The target is a blue (type 1) copper domain-containing protein from a Gemmatimonadales bacterium.

Target sequence: MHLFVRTMGVAVALLGGATAMAEAQASHEVRLEADPKSGEYAFSPSTVIARPGDVLVFKLVNGAPHSVVFEARGLSPAARQALNASMPRRSADLSSPLLTENGAEYRITVPALPSGAYGFFCLPHRAYDMRGELQVR

Starting minibinder sequence: QKKIPVDLILDEKKAKKVIELFKKLAKENPNIVISVFPAQKGTGIRIYDKKNEDLDLILLKNKDGTYTLVGAAPREIEELLRKINEQ

Folding the sequences together gives this model.
Amino acid sequence: MHLFVRTMGVAVALLGGATAMAEAQASHEVRLEADPKSGEYAFSPSTVIARPGDVLVFKLVNGAPHSVVFEARGLSPAARQALNASMPRRSADLSSPLLTENGAEYRITVPALPSGAYGFFCLPHRAYDMRGELQVR
Amino acid sequence: QKKIPVDLILDEKKAKKVIELFKKLAKENPNIVISVFPAQKGTGIRIYDKKNEDLDLILLKNKDGTYTLVGAAPREIEELLRKINEQ
Repeated sequence: MHLFVRTMGVAVALLGGATAMAEAQASHEVRLEADPKSGEYAFSPSTVIARPGDVLVFKLVNGAPHSVVFEARGLSPAARQALNASMPRRSADLSSPLLTENGAEYRITVPALPSGAYGFFCLPHRAYDMRGELQVR
Repeated sequence: QKKIPVDLILDEKKAKKVIELFKKLAKENPNIVISVFPAQKGTGIRIYDKKNEDLDLILLKNKDGTYTLVGAAPREIEELLRKINEQ
């Protein structure tokens, strides 16, 4: 049953089948930042637990430039294709554009992926070991 | 280990010398690639070694006309970059 119609109310809603739960899509902010005292760079948090359909919001706080690049090693062809399809305006395979201004955001909707861990890093700061991990559940 | 972090702000003359070094490196070694890629504003220049992650650098023009050079380089390349920056 598709119940709705423009019922936001949900609240009620409802509940039933797959309804309305139009979506339990969650949003996960990941900050891209530098610590001026230590000179280190980080994704914060460095581990993100998410489900397919959730949105990752990478936000540049400081320490520009940054990017998000998923580690290709170990990905099946299907997972690599799905990740690439979820990444708008790619600069290269599995690679976001370069983010250059404080407050810039880059959004990825987590695609359908096998449960597991998917590593990523910042290309400009790879030598600083600026890395993170998406854990898909 | 062998790769050294690079994080430099360069004026235009120094950035041009860095681009000349990039071209020389790519000419001398077929595994070294120079590519142009999109940034949120404008484009960046990347140089990397397909077989050795110790070299991977990005050169990006800033709003104020300076350039950011950031990434990693092997010691001998990092030394050349530092000498360009000191001139």

None of these binders has been made or tested, so every structure and binding effect described here is a prediction.

Predicted affinity for the target after the binder mutation A72G is sharply reduced. In the starting design, which serves as the first reference, Ala72 sits in a loop and only grazes target Ala127. With glycine there, the binder has no reliable placement on the target. So faint a contact hardly explains so large a loss, although glycine may loosen the loop. The mutation is dropped.

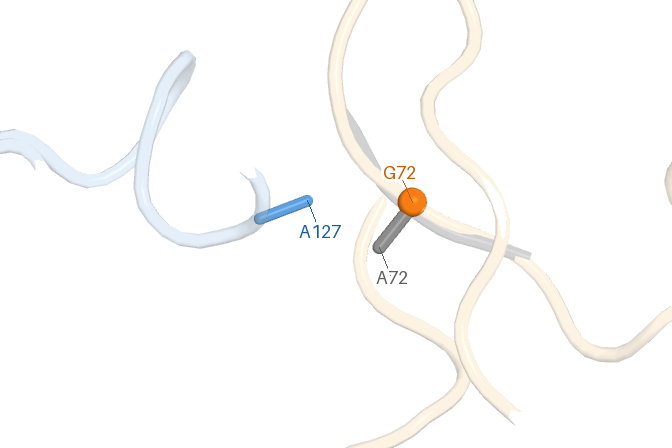
A72G near target Ala127, with the mutant laid onto the reference pose, the old side chain in gray, the new residue in orange and the target in blue. These views use one predicted model apiece and draw its polar contacts as dashes; some don't hold up in repeat predictions, and the text doesn't count them.

The binder is next modified by K41N, and its predicted affinity falls. Lys41, in a binder loop, lies against target Glu101 and forms a salt bridge with it. Asparagine is shorter and neutral, so it cannot supply that charge pairing. This is a plausible cause, but the mutant's pose is too uncertain to confirm it. Lys41 stays.

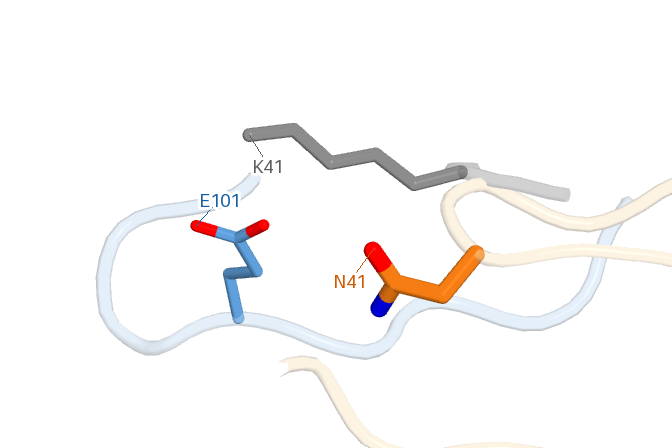
K41N laid onto the reference pose, beside target Glu101.

For the K63S mutant, computed affinity holds steady. The binder's Lys63, in another loop, also rests on target Glu101 and forms a salt bridge, whereas serine makes no lasting contact. This bridge appears dispensable, perhaps because binder Lys41 remains available to pair with the same glutamate. The reference is unchanged.

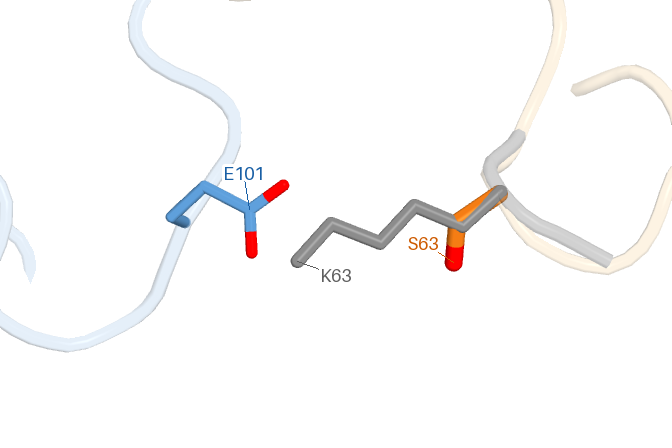
K63S and target Glu101.

Together, P5V, E53F and G71A render the binder less sticky toward the target in the prediction. All three lie in binder loops. In the reference, Pro5 rests on target Ala127 and Tyr128, Glu53 forms a salt bridge with target Arg126, and Gly71 brushes target Pro124 and Ala127. The mutant cannot be placed with confidence. Losing the charge pair, the rigidity of proline or the backbone freedom of glycine could each contribute, and none of the mutations is kept.

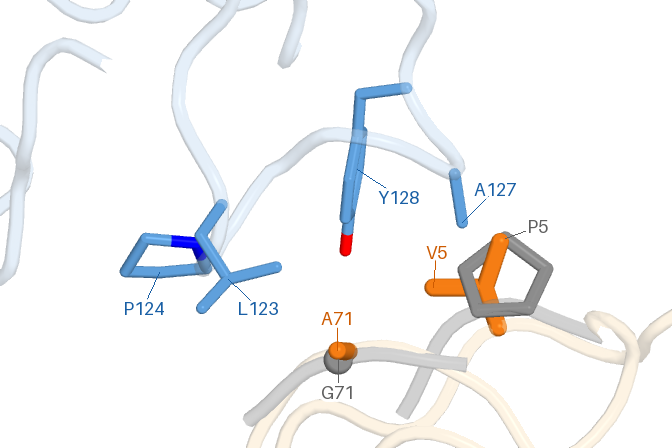
P5V and G71A with target Leu123, Pro124, Ala127 and Tyr128.

Modelled affinity after F37R is improved. On the binder's second strand, Phe37 lies against target Ser91 and Leu98, and arginine trades that packing for a hydrogen bond to Ser91. Packing is also lost elsewhere, between binder Pro5 and target Ala127, binder Lys41 and target Glu101, and binder Leu60 and target Leu98. The contacts therefore do not readily explain the gain, though this spot beside a serine may be a poor home for a bulky aromatic ring. The F37R mutant becomes the reference.

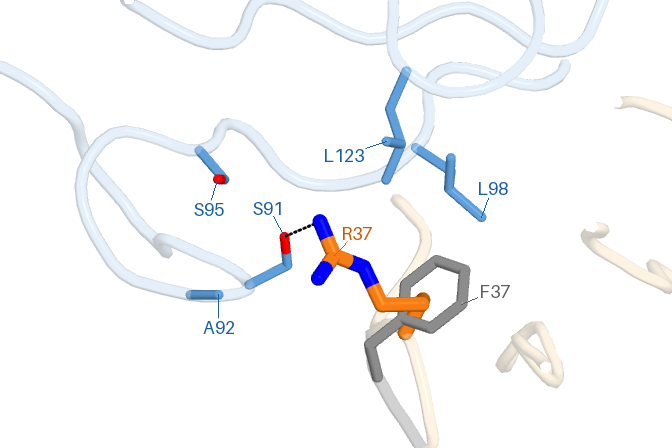
F37R among target Ser91, Ala92, Ser95, Leu98 and Leu123.

The same position is changed again through R37E, and predicted affinity rises steeply. Binder Glu37 gives up the arginine's hydrogen bond to target Ser91 and settles against target Leu98, while binder Pro5 regains its contact with target Ala127. Glutamate is shorter than arginine but still has methylene groups to lay against a leucine, so it may let the binder sit more comfortably. Size and charge change together here, and this comparison cannot separate them. Glu37 is carried forward.

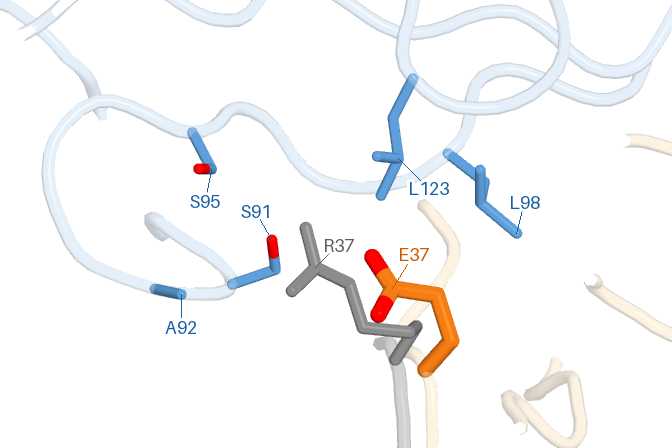
R37E with target Ser91, Ala92, Ser95, Leu98 and Leu123.

For the I58V mutant, predicted affinity declines severely. Ile58, on the binder's fourth strand, fits against a hydrophobic patch made of target Leu98, Leu123 and Pro124. Valine, just one carbon smaller, keeps only a glancing contact with Leu98. Binder Glu37 picks up a hydrogen bond to target Ser91, but this does not compensate. The patch seems to need the full reach of isoleucine, and the reference keeps it.

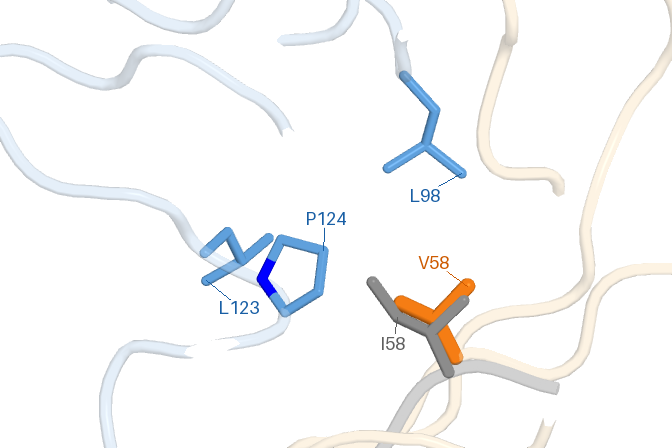
I58V facing target Leu98, Leu123 and Pro124.

The combination of V6I, D7H and A72G is predicted to make the binder stickier toward the target. On the binder's first strand, Asp7 offers only a hydrogen bond to target Tyr41. His7 hydrogen bonds to target Tyr41 and His125 and to the backbone of target Ala64. It also packs against target Tyr41 and Tyr128, and its own backbone forms a hydrogen bond with Tyr128. An imidazole ring can donate and accept hydrogen bonds while presenting a flat face, which plausibly suits this polar, aromatic site.

The two loop mutations leave their own contacts much as they were: binder residue 6 still skims target Tyr128, and residue 72 still skims target Ala127. Elsewhere, binder Lys3 now lies against Ala127, and binder Gly71 gains a backbone-to-backbone hydrogen bond with target Pro124. The contacts point toward His7, but the gain belongs to the set, since D7H is not tried alone. A72G, so damaging by itself in the starting design, is tolerated in this setting. All three mutations enter the reference.

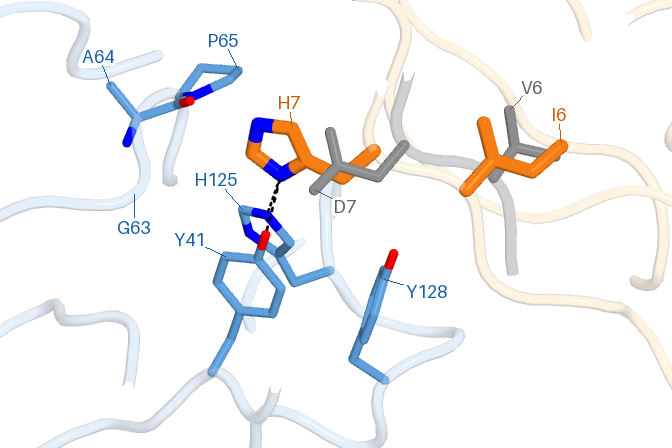
D7H and V6I with target Tyr41, Gly63, Ala64, Pro65, His125 and Tyr128.

Computed affinity after P5L, P38F and A39I is greatly reduced. In the reference, binder Pro5 sits on target Ala127 and Tyr128. Pro38, on the binder's second strand, touches target Ser91 and shares a backbone hydrogen bond with target Leu98, and the following loop residue, Ala39, also leans on Leu98. The mutant has no dependable pose. Larger side chains may crowd these close contacts, and removing both prolines may relax the backbone, but no single mutation can be blamed. The set is discarded.

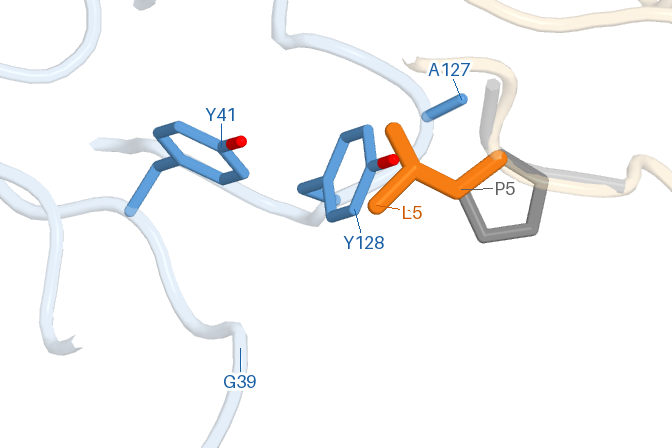
P5L laid onto the reference pose, near target Gly39, Tyr41, Ala127 and Tyr128.

With I6V the binder returns to its original residue at this loop position, and its predicted affinity holds steady. Both isoleucine and valine make only marginal contact with target Tyr128. This suggests that V6I adds little to the earlier gain, which leaves D7H and A72G to account for it. The reference retains Ile6.

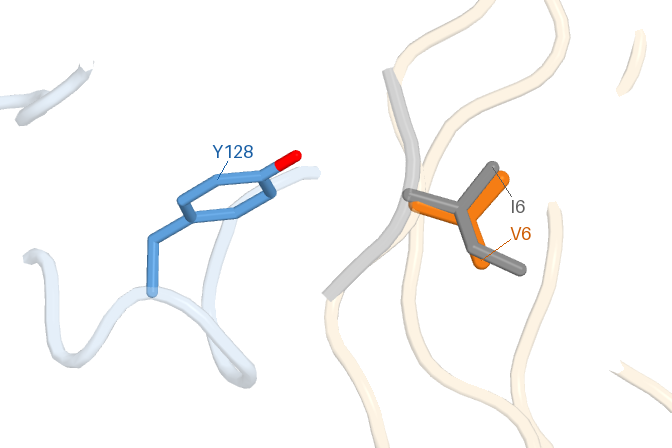
I6V beside target Tyr128.

For the L60M mutant, modelled affinity is about the same. Leu60, on the binder's fourth strand, contacts target Pro65 and Thr100. Methionine keeps only the Thr100 contact, and the salt bridge from binder Lys63 to target Glu101 also disappears. The position seems to accept another hydrophobic side chain of similar size, and the Lys63 bridge again looks expendable. Leu60 stays.

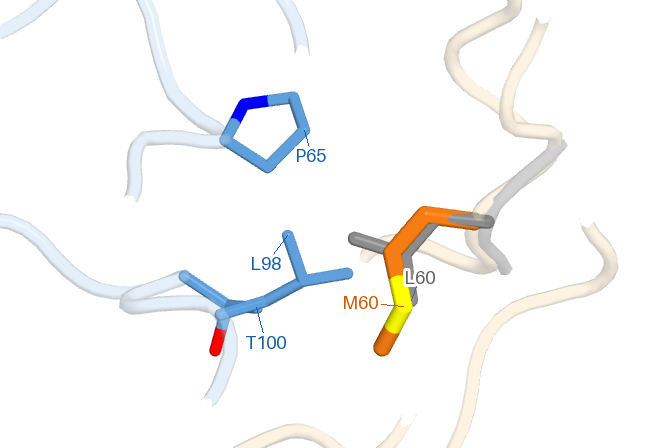
L60M with target Pro65, Leu98 and Thr100.

Introducing P38I, Q40S and G72Y leaves the binder far less sticky in the prediction. In the reference, binder Pro38 and the loop residue Gln40 both hydrogen bond through their backbones to that of target Leu98. Pro38 also touches target Ser91, while Gln40 lies along target Pro97 and Leu99 and hydrogen bonds to the backbone of target Glu105. No convincing pose emerges for the mutant. Serine is probably too short to stand in for glutamine, isoleucine may disturb the backbone pairing, and tyrosine may not fit where binder Gly72 grazes target Ala127. These possibilities remain unresolved, and the reference stands.

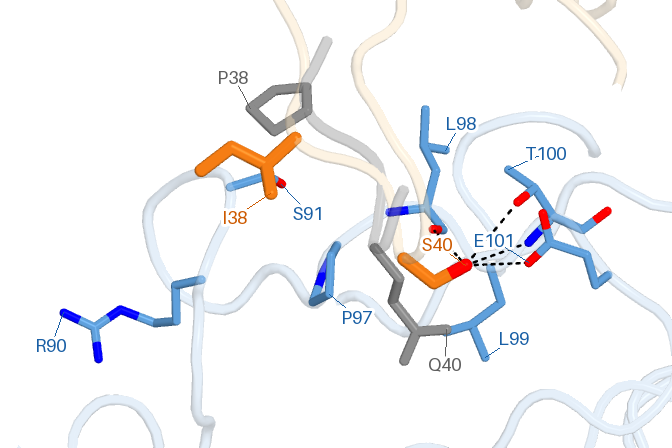
Q40S and P38I with target Arg90, Ser91 and the stretch from Pro97 to Glu101.

Expected affinity after K3R is essentially unchanged. Lys3, in a binder loop, rests on target Ala127. Arginine keeps that contact and adds packing against target Arg126, but in doing so brings like charges close together. The extra packing and the repulsion may cancel. The mutation is not adopted.

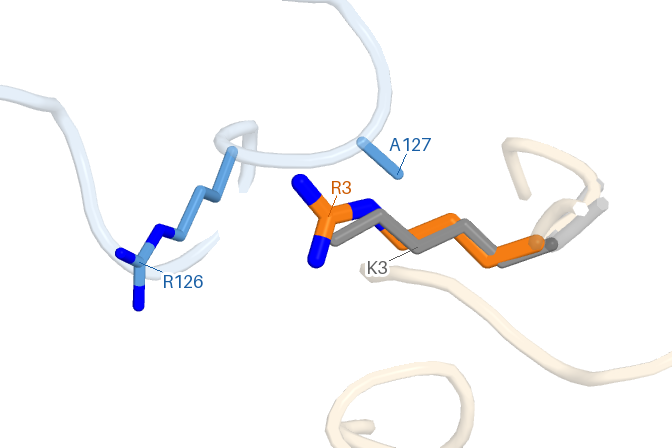
K3R beside target Arg126 and Ala127.

The binder is then modified through I6L, R46Q and I58V, and its predicted affinity falls steeply. In the reference, Ile6 scarcely reaches target Tyr128, Arg46 on the third strand lies against target Leu123, and Ile58 covers target Leu98, Leu123 and Pro124. The mutant's placement is uncertain. I58V is already very costly alone in an earlier reference and could be enough to explain the result, so little can be concluded about I6L or R46Q. None is carried forward.

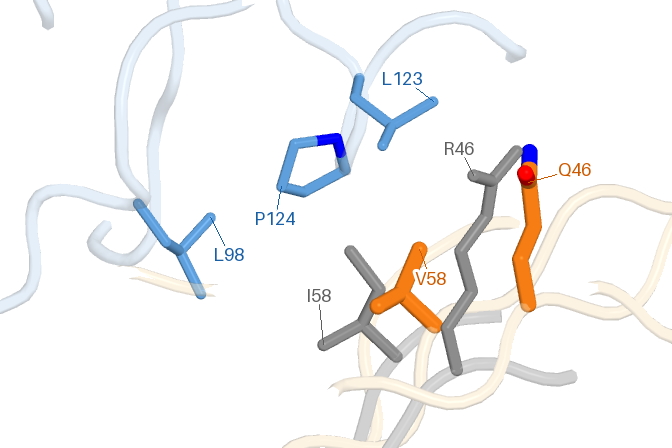
I58V and R46Q with target Leu98, Leu123 and Pro124.

For the E37A mutant, computed affinity holds steady. Binder Glu37 packs against target Leu98, which alanine only just reaches. Neither the negative charge nor that packing therefore seems essential. Taken with the phenylalanine and arginine results, this suggests that the gains at position 37 come mostly from removing an unsuitable side chain, whether bulky or positively charged. Glu37 remains in the reference.

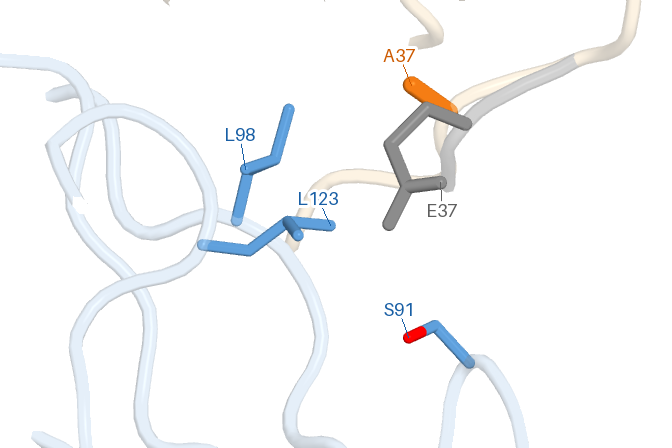
E37A with target Ser91, Leu98 and Leu123.

Combined, P5W, Q40M and D56M are predicted to render the binder much less sticky, and the mutant has no well-defined pose. Tryptophan puts a large ring where binder Pro5 fits against target Ala127 and Tyr128. Methionine lacks the amide with which binder Gln40 bonds to the backbone of target Glu105. Asp56, on the binder's fourth strand, has only a slight contact with target Leu123 to lose. Crowding and a missing hydrogen bond are reasonable explanations, though neither is isolated. The mutations are dropped.

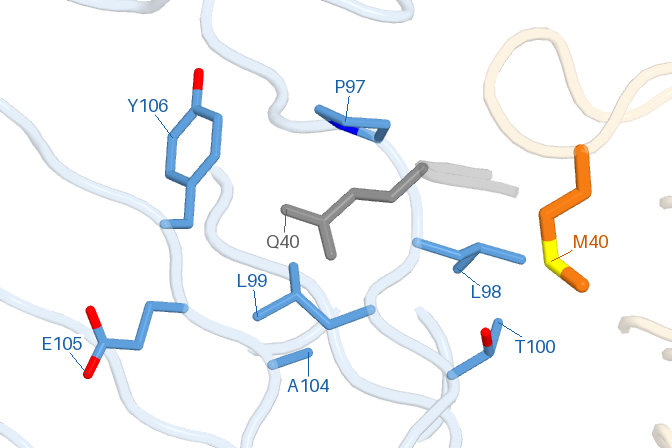
Q40M laid onto the reference pose, with target Pro97 to Thr100 and Ala104 to Tyr106.

Predicted affinity after V70Y is sharply reduced. Val70, on the binder's fifth strand, nestles among target Pro65, Pro124 and His125, and with tyrosine the binder can no longer be placed reliably. A compact, branched side chain appears to match the space between these rings, where a phenol probably has no room. Val70 is kept.

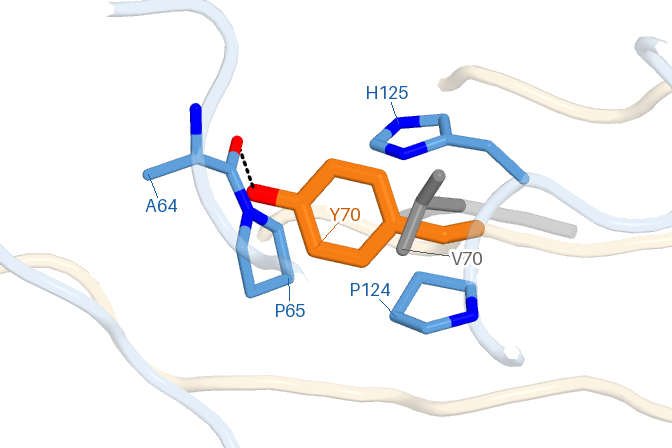
V70Y with target Ala64, Pro65, Pro124 and His125.

The best design overall is the last reference, which differs from the start by V6I, D7H, F37E and A72G. It is predicted to bind far better than the starting design, and its interface is modelled with confidence.

Final sequence: QKKIPIHLILDEKKAKKVIELFKKLAKENPNIVISVEPAQKGTGIRIYDKKNEDLDLILLKNKDGTYTLVGGAPREIEELLRKINEQ

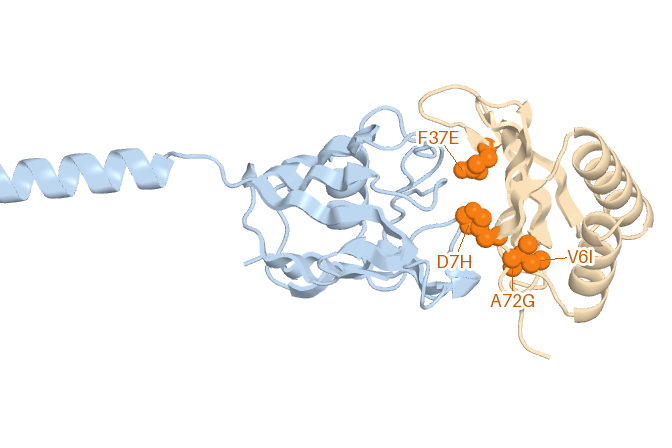
The whole final complex, with the target in pale blue, the binder in pale orange and the side chains that differ from the start as orange spheres.

Against this target, the predictions favor closely fitted hydrophobic side chains on the binder's strands. Position 58 needs the reach of isoleucine to cover target Leu98, Leu123 and Pro124, and position 70 suits a compact valine against target Pro65, Pro124 and His125. Position 60 takes leucine or methionine. The favored design also has histidine at position 7, packing and hydrogen bonding among target Tyr41, His125 and Tyr128, although its benefit is seen only alongside binder Gly72. At position 37, glutamate is preferred to phenylalanine or arginine, and alanine does about as well. Of the binder lysines that pair with target Glu101, Lys41 appears to matter more than Lys63.

The predictions also favor keeping binder Pro5 against target Ala127 and Tyr128, and binder Pro38 and Gln40 paired with the backbone of target Leu98, though this evidence comes only from combined mutations. The changes to avoid are shortening residue 58, putting a large ring at 70, returning bulk to 37 and swapping the lysine at 41 for a short neutral residue. Glycine at 72 calls for care, since it is predicted to be very costly in the starting design and yet is part of the best one.